Ranking minibinder mutants against an ArsR family regulator

The target is an ArsR family transcriptional regulator from Pseudomonadota.

Target sequence: MDKDEIIKALAHPARMDILNWLKNPEQHFPSQEHPFEMGVCASQFERCGLSQSTVSAHLGTLHRAGLVSTKRVGQWIFYKRNEETIAAFLKQLTQDL

Starting minibinder sequence: SEDLSPEERARLVRRLRRAFRRLVRRARRRGESDEVVIGLGALLEFIAREYDLGPLLPELRRAQKLVDDPERFRRAFRAGLAAHES

Computed backbone of the complex, before any changes:
Amino acid sequence: MDKDEIIKALAHPARMDILNWLKNPEQHFPSQEHPFEMGVCASQFERCGLSQSTVSAHLGTLHRAGLVSTKRVGQWIFYKRNEETIAAFLKQLTQDL
Amino acid sequence: SEDLSPEERARLVRRLRRAFRRLVRRARRRGESDEVVIGLGALLEFIAREYDLGPLLPELRRAQKLVDDPERFRRAFRAGLAAHES
């Protein structure tokens, strides 16, 4: 876990929103037909008004920081919160404080 | 990952409030960059969202006076809040 990379990844409002939406994806992405057990397909995040390429860049930044995980199903990439990494980061942050 | 009890939530709020005041004070003494200030704001927002600790946001605003450039700190924090509110 790279804490500096995580802090940098969190320092953008769109990335904070993506993480928040992934907490309750059924509420935020009702048009997705694929099961949410796989995660949320990248195209669903266009709802924030950003281009597909900008959304892809944000998801890439979150993935490199370890804050989201990916699952490839066919030609599609699905994103989920990496709950293990997030919990470990929060635990270390609250212990160090 | 589970919901905190009211007592656990209150304890966490007190600890985080104290820790953030210490971190901001340290950052100001060392002349920390805007990236450090923005990072502290992002961390506070993330913790507040993850643990449902909305009361921390007013404390962050009070702590703004502890940084070398309070206007820059407020701008970064407001940008994070505005994205959350939209």

All structures and outcomes here are computed, and none has been checked by experiment.

The first mutant, Leu43→Ile + Phe46→Trp on the binder's helix 2, is predicted to be damaging. In the starting design, Leu43 rests against target Ile7, Phe89 and Leu93, while Phe46 sits among target Leu10, Met16, Ile86, Phe89 and Leu90. The mutant cannot be placed reliably on the target. Both new side chains are hydrophobic, so shape is the likely problem, though neither can be blamed alone. The starting design remains the incumbent.

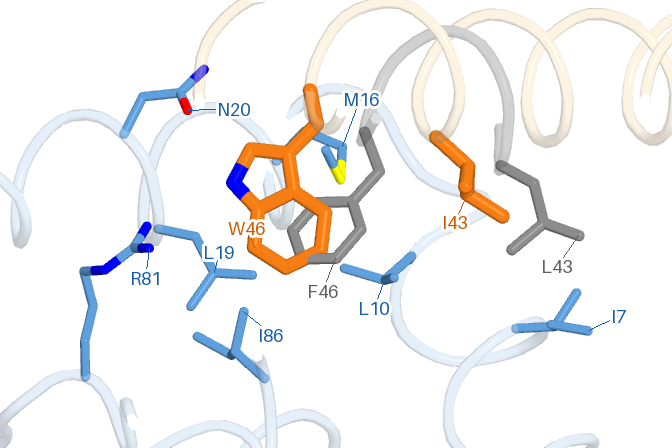
Leu43→Ile + Phe46→Trp, with old side chains in gray, new ones in orange and target residues, including Ile7, Leu10, Met16 and Ile86, in blue. Each close-up shows one of several predicted models, with close polar atoms joined by dashes; the text goes by what most predictions agree on, which may be fewer bonds.

Phe46→Ile alone gives a large predicted loss. The ring's contacts in the target's hydrophobic patch give way to an uncertain binding mode. Isoleucine is smaller and branches near the backbone, and probably cannot fill the space that a flat phenyl ring occupies. Phe46 stays.

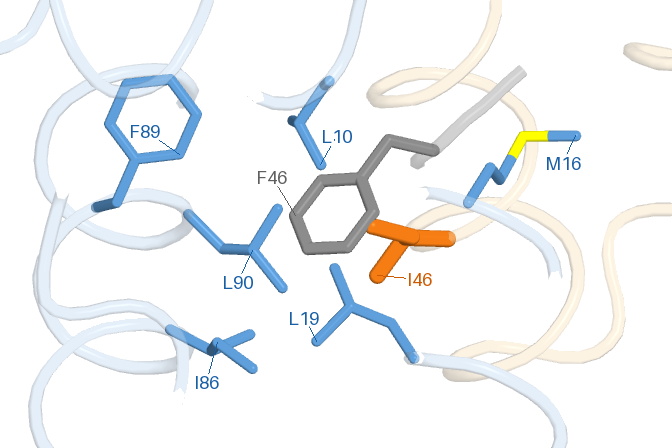
Phe46→Ile among target Leu10, Met16, Ile86, Phe89 and Leu90.

Glu50→Asp, one turn further along helix 2, is inferior by the score. Glu50 forms a salt bridge with target Arg81 and lies against target Leu90, whereas the mutant has no dependable docked structure. Aspartate keeps the charge but is one methylene shorter, which suggests that reach or packing surface matters here. The mutation is dropped.

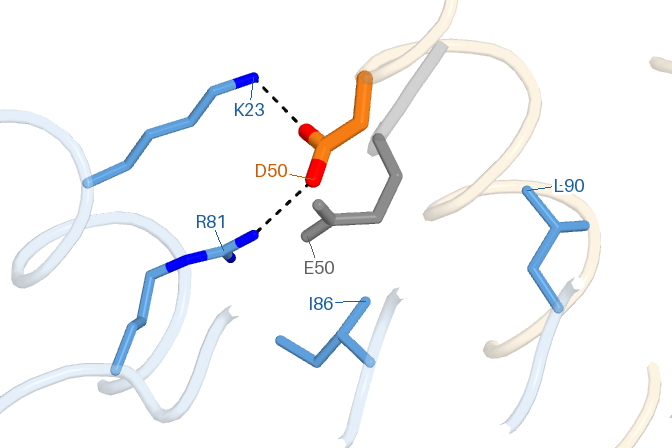
Glu50→Asp with target Lys23, Arg81, Ile86 and Leu90.

Arg78→Leu on binder helix 4 brings a large predicted gain and becomes the incumbent. The arginine has no lasting partner on the target, and the leucine only grazes target Ile7, but the binder settles differently. Binder Phe46, Ile47 and Arg49 pick up target Leu93, Thr94 and Asn20, respectively, while binder Leu12, Leu43 and Phe46 lose target Thr94, Phe89 and Ile86. Removing a charge beside a nonpolar surface may permit better seating overall.

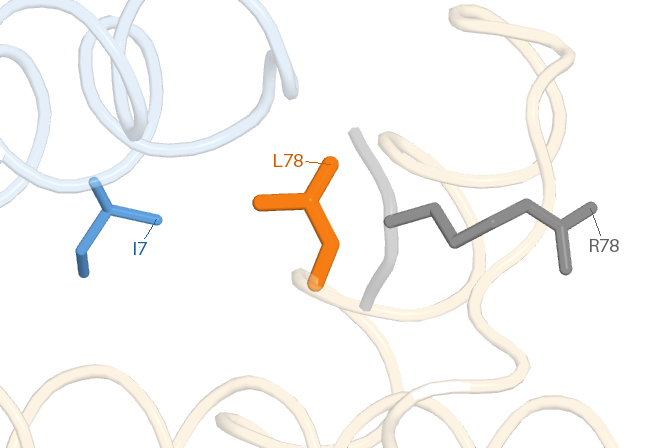
Arg78→Leu near target Ile7, with the old binder laid onto the new pose.

Glu50→Trp + Glu85→Arg is predicted to be severely damaging, and is discarded. In the incumbent, Glu50 pairs with target Arg81, and Glu85, on helix 4, with target Lys3. With both acids replaced, no trustworthy complex emerges. Lost salt bridges, the bulk of tryptophan and a positive charge facing a lysine could each contribute.

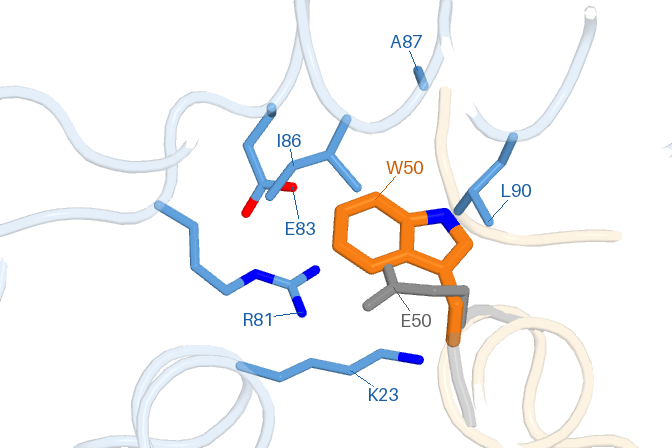
Glu50→Trp with target Lys23, Arg81, Glu83, Ile86 and Leu90.

Leu44→Phe on helix 2 is far superior by the score and is carried forward with Leu78. The leucine makes no consistent contact with the target, while the phenylalanine reaches Leu97, the target's last residue. The longer aromatic side chain plausibly extends the hydrophobic interface from a previously unused position.

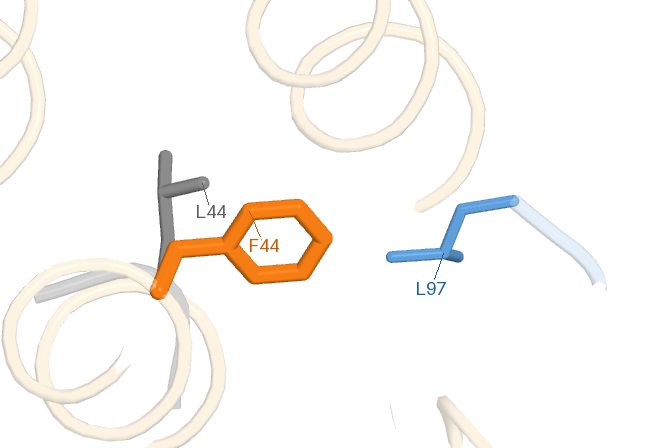
Leu44→Phe beside target Leu97.

Pro70→Gln on helix 4 is a predicted loss and is not kept. Proline lies against His12 in a target loop. Glutamine preserves that contact and adds a hydrogen bond to the histidine, but binder Phe73 loses target Met16. The new bond apparently does not make up for disturbed packing or the loss of proline's rigidity.

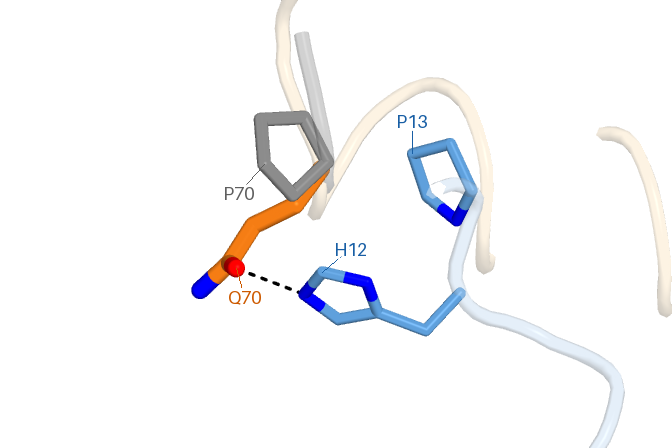
Pro70→Gln beside target His12 and Pro13.

Glu2→Ile, in the loop at the binder's N terminus, is predicted to be tolerated, with no advantage. The glutamate has no stable target contact, and the isoleucine merely brushes target Leu90. Elsewhere, the salt bridge from binder Glu85 to target Lys3 disappears. These changes seem either minor or offsetting, and the incumbent stands.

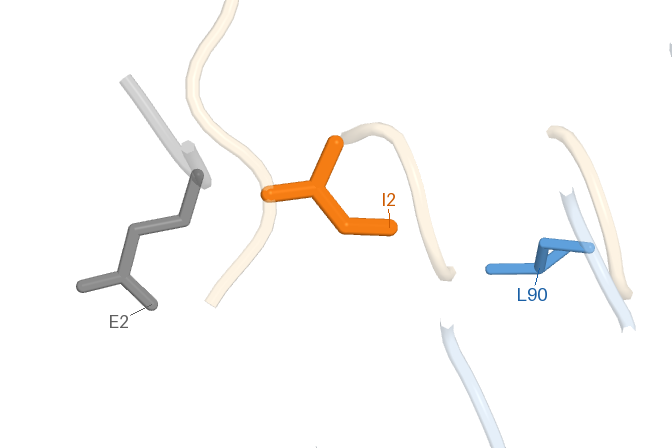
Glu2→Ile near target Leu90.

Glu85→Gln leaves the ranking essentially unchanged. The neutral amide gives up the salt bridge to target Lys3 and finds no other regular partner. That ion pair therefore appears to contribute little, as is common where water competes for surface charges. Glu85 is retained.

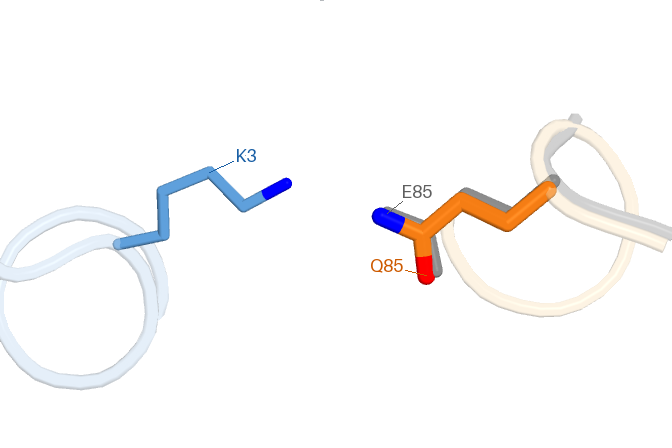
Glu85→Gln near target Lys3.

Ala42→Ile + Leu81→Val is predicted to be advantageous, and both mutations enter the incumbent. On helix 2, residue 42 only skims target Met16 before and after. On helix 4, residue 81 keeps its contact with target Ile7, which binder Phe77 now also reaches. The smaller valine may make room for that ring, but neither mutation is tested alone, so the credit belongs to the pair.

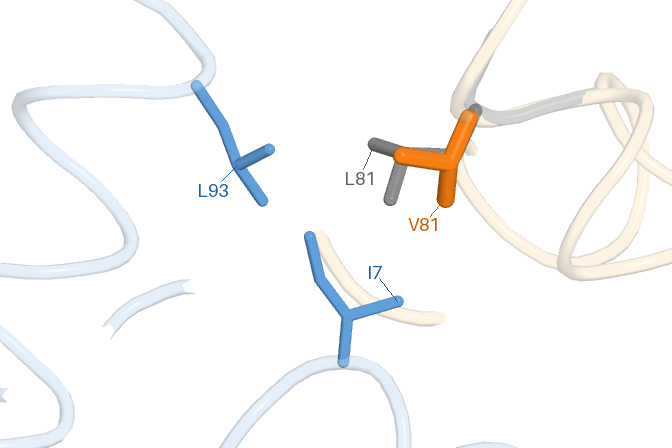
Leu81→Val with target Ile7 and Leu93.

A large predicted loss follows Arg74→Lys + Leu78→Trp on helix 4. Residue 74 trades target Ala11 for Asp4, Ile7 and Lys8, forming a salt bridge with the aspartate. Residue 78 goes from light contact with target Ile7 and Ala11 to pressing on Lys3 and Ile7 and hydrogen bonding to Asp4. The binder shifts, and although helix 2 gains contacts with target Ala11, Met16 and Leu19, binder Ala19, Phe46 and Ile47 let go of target Leu97, Leu93 and Thr94. The new interactions seem to draw the binder off the target's C-terminal end. Neither mutation is kept.

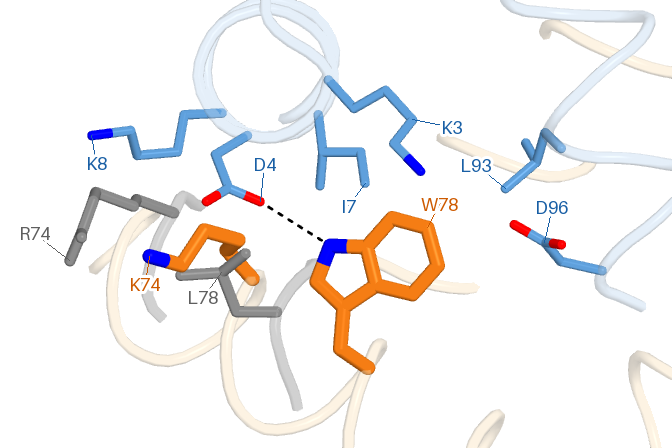
Arg74→Lys + Leu78→Trp with target Lys3, Asp4, Ile7 and Lys8, the old binder overlaid on the new pose.

Glu85→Phe ranks level with the incumbent and is not adopted. The salt bridge to target Lys3 is replaced by ring packing against that lysine and target Leu93. Since acid, amide and aromatic side chains fare alike, this position looks permissive.

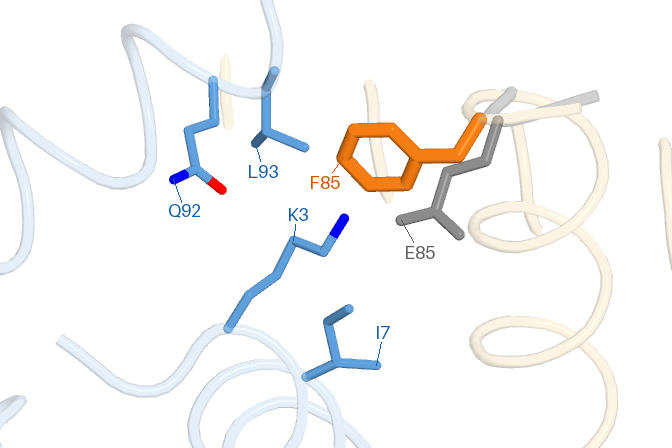
Glu85→Phe with target Lys3, Ile7, Gln92 and Leu93.

Val81→Ile is predicted to be neutral. Both branched side chains rest on target Ile7, and the extra carbon finds no additional partner. Either seems adequate to cover this nonpolar spot, and valine stays.

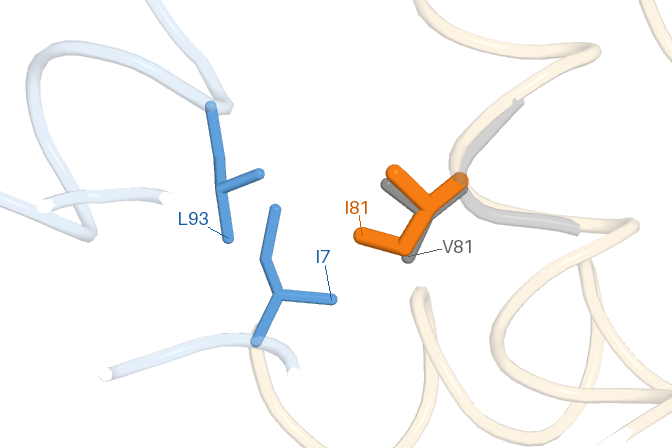
Val81→Ile with target Ile7 and Leu93.

Glu2→Ile + Phe73→Tyr yields neither a predicted gain nor a loss. Ile2 again makes only a glancing contact with target Leu90. On helix 4, Phe73 covers target Ala11, His12, Pro13 and Met16, and tyrosine holds all but the methionine. Keeping a ring against this target loop may be what counts. The incumbent is unchanged.

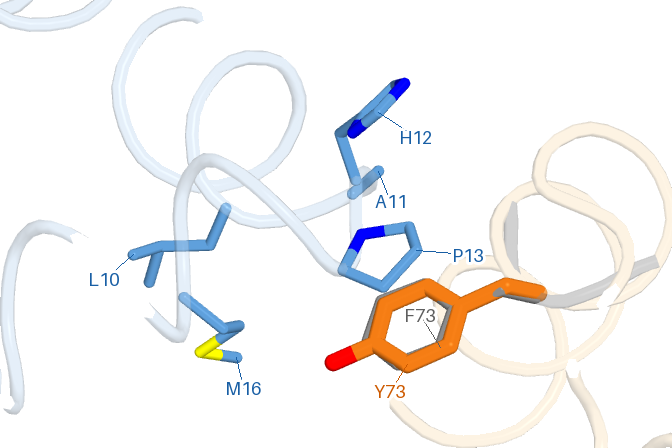
Phe73→Tyr with target Ala11, His12, Pro13 and Met16.

Pro70→Leu is far inferior by the score. Leucine fails to hold proline's contact with target His12, and the binder moves. Binder Glu45 and Phe46 gain target Met16 and Ile86, and binder Arg49 pairs with target Asp17. However, binder Arg15 loses its hydrogen bond to the backbone of target Leu97, and binder Phe46 and Tyr51 leave target Leu93 and Leu90. With both a polar and a nonpolar replacement disfavored, proline's compact, constrained ring is probably what suits this site. Pro70 remains.

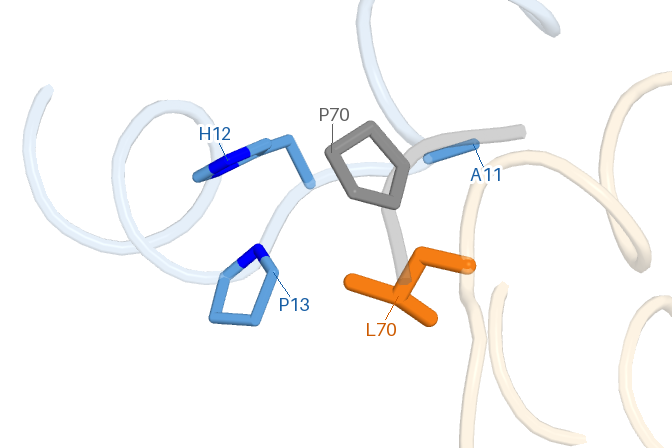
Pro70→Leu near target Ala11, His12 and Pro13, with the old binder superimposed on the new pose.

Arg49→Glu on helix 2 is predicted to be tolerated but does not displace the incumbent. Arginine's packing and hydrogen bond with target Asn20 vanish, as does the backbone hydrogen bond from binder Glu50 to target Lys23. Residue 49 keeps its own backbone bond to that lysine. Such a bond needs no particular side chain, which may explain why a charge reversal matters so little.

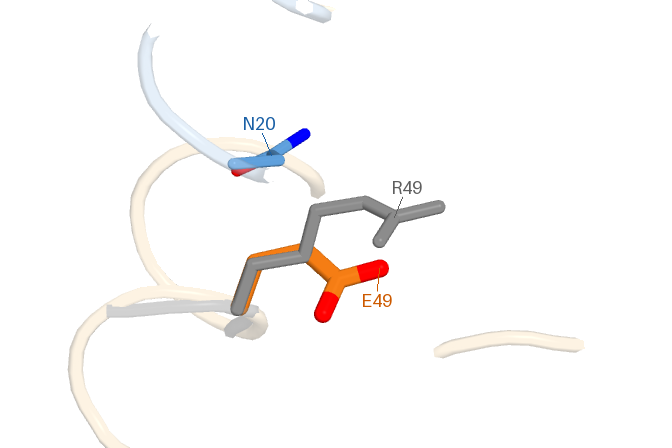
Arg49→Glu beside target Asn20.

Glu50→Tyr + Phe73→Trp comes out about even by the score and is set aside. Tyr50 gives up the salt bridge to target Arg81, keeps the backbone bond to target Lys23, and lies along target Ile86, Ala87 and Leu90. Trp73 covers the same target residues as phenylalanine. Binder Leu78 gains target Ala11, while binder Phe46 and Tyr51 lose target Leu93 and Leu90. In this combination, broader packing may substitute for the salt bridge, something the short aspartate could hardly offer.

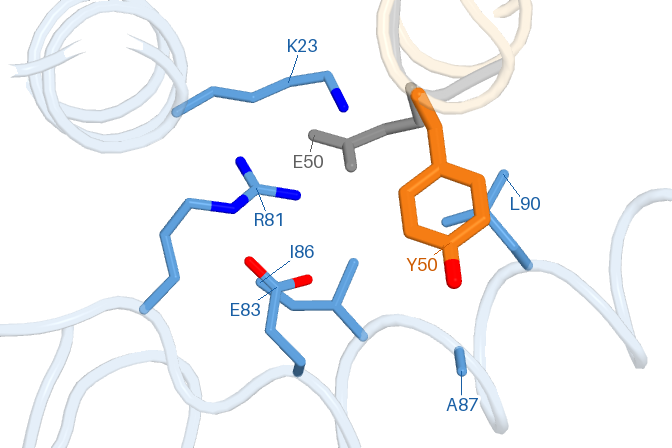
Glu50→Tyr with target Lys23, Arg81, Ile86, Ala87 and Leu90.

Phe73→Asn is predicted to be highly damaging and is rejected. Of target Ala11, His12, Pro13 and Met16, the small polar side chain reaches only the alanine. Binder Phe77 also loses target Met16, although binder Leu78 settles onto target Ile7. Set beside the tolerated tyrosine and tryptophan mutants, this points to a need for a broad aromatic surface.

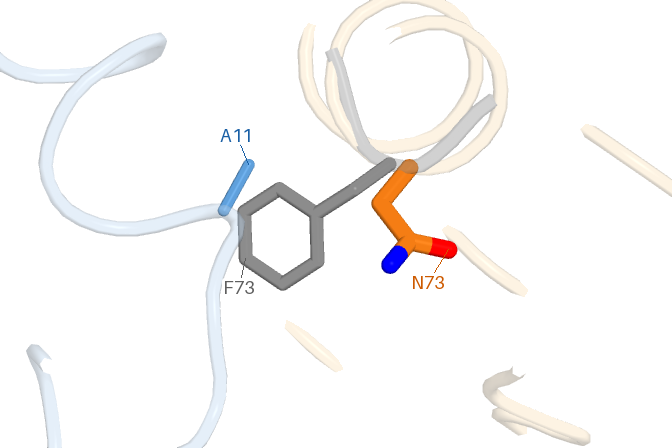
Phe73→Asn near target Ala11, with the old binder laid onto the new pose.

Leu78→Tyr makes no appreciable predicted difference, so leucine stays. Where leucine only brushes target Ile7 and Ala11, tyrosine lies against both and against target Lys8. More contact brings no benefit, consistent with the earlier gain here coming mainly from removing arginine.

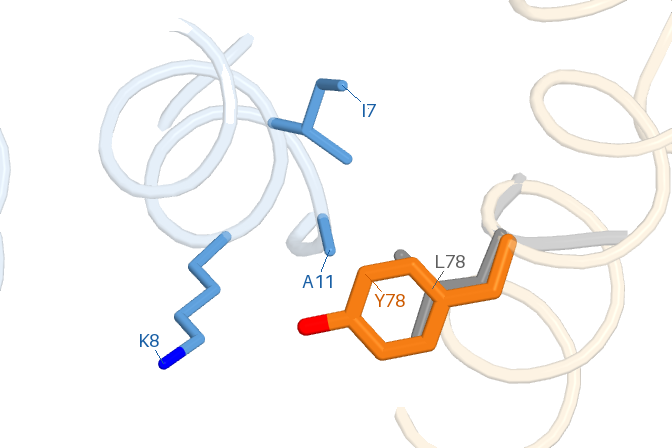
Leu78→Tyr with target Ile7, Lys8 and Ala11.

The best design of the series carries Ala42→Ile + Leu44→Phe + Arg78→Leu + Leu81→Val. It is far superior to the start by the score, and its interface is modelled with confidence.

Final sequence: SEDLSPEERARLVRRLRRAFRRLVRRARRRGESDEVVIGLGILFEFIAREYDLGPLLPELRRAQKLVDDPERFRRAFLAGVAAHES

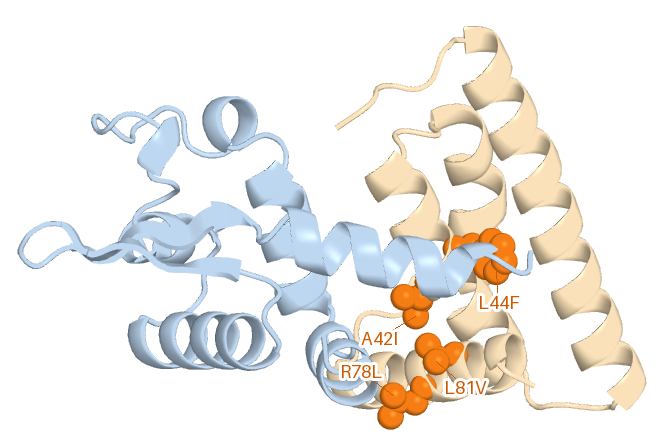
The whole final complex, with the target in pale blue, the binder in pale orange and the side chains that differ from the start as orange spheres.

The predictions favor a binder that covers two largely nonpolar regions of this target at once. Along the target's C-terminal stretch, from Phe89 to Leu97, they favor hydrophobic side chains on binder helix 2: Leu43, Ile47 and especially phenylalanine at 44 and 46, supported by Tyr51 and by Arg15 and Ala19 of helix 1. Against target Ile7 to Met16, they favor a helix 4 with proline at 70, an aromatic ring at 73, Phe77 alongside, and uncharged leucine or tyrosine at 78. Valine or isoleucine serves at binder position 81, in the company of Ile42. Binder position 50 appears to need reach, from glutamate or possibly tyrosine, while the side-chain interactions at 49 and 85 look dispensable.

The predictions disfavor shrinking binder residues 46, 50 or 73, replacing Pro70, and leaving arginine at 78. Tryptophan at 46, 50 or 78 is suspect, though each appears only alongside a second mutation. New hydrogen bonds and salt bridges bring no predicted benefit when they come at the cost of packing on the target's C-terminal end.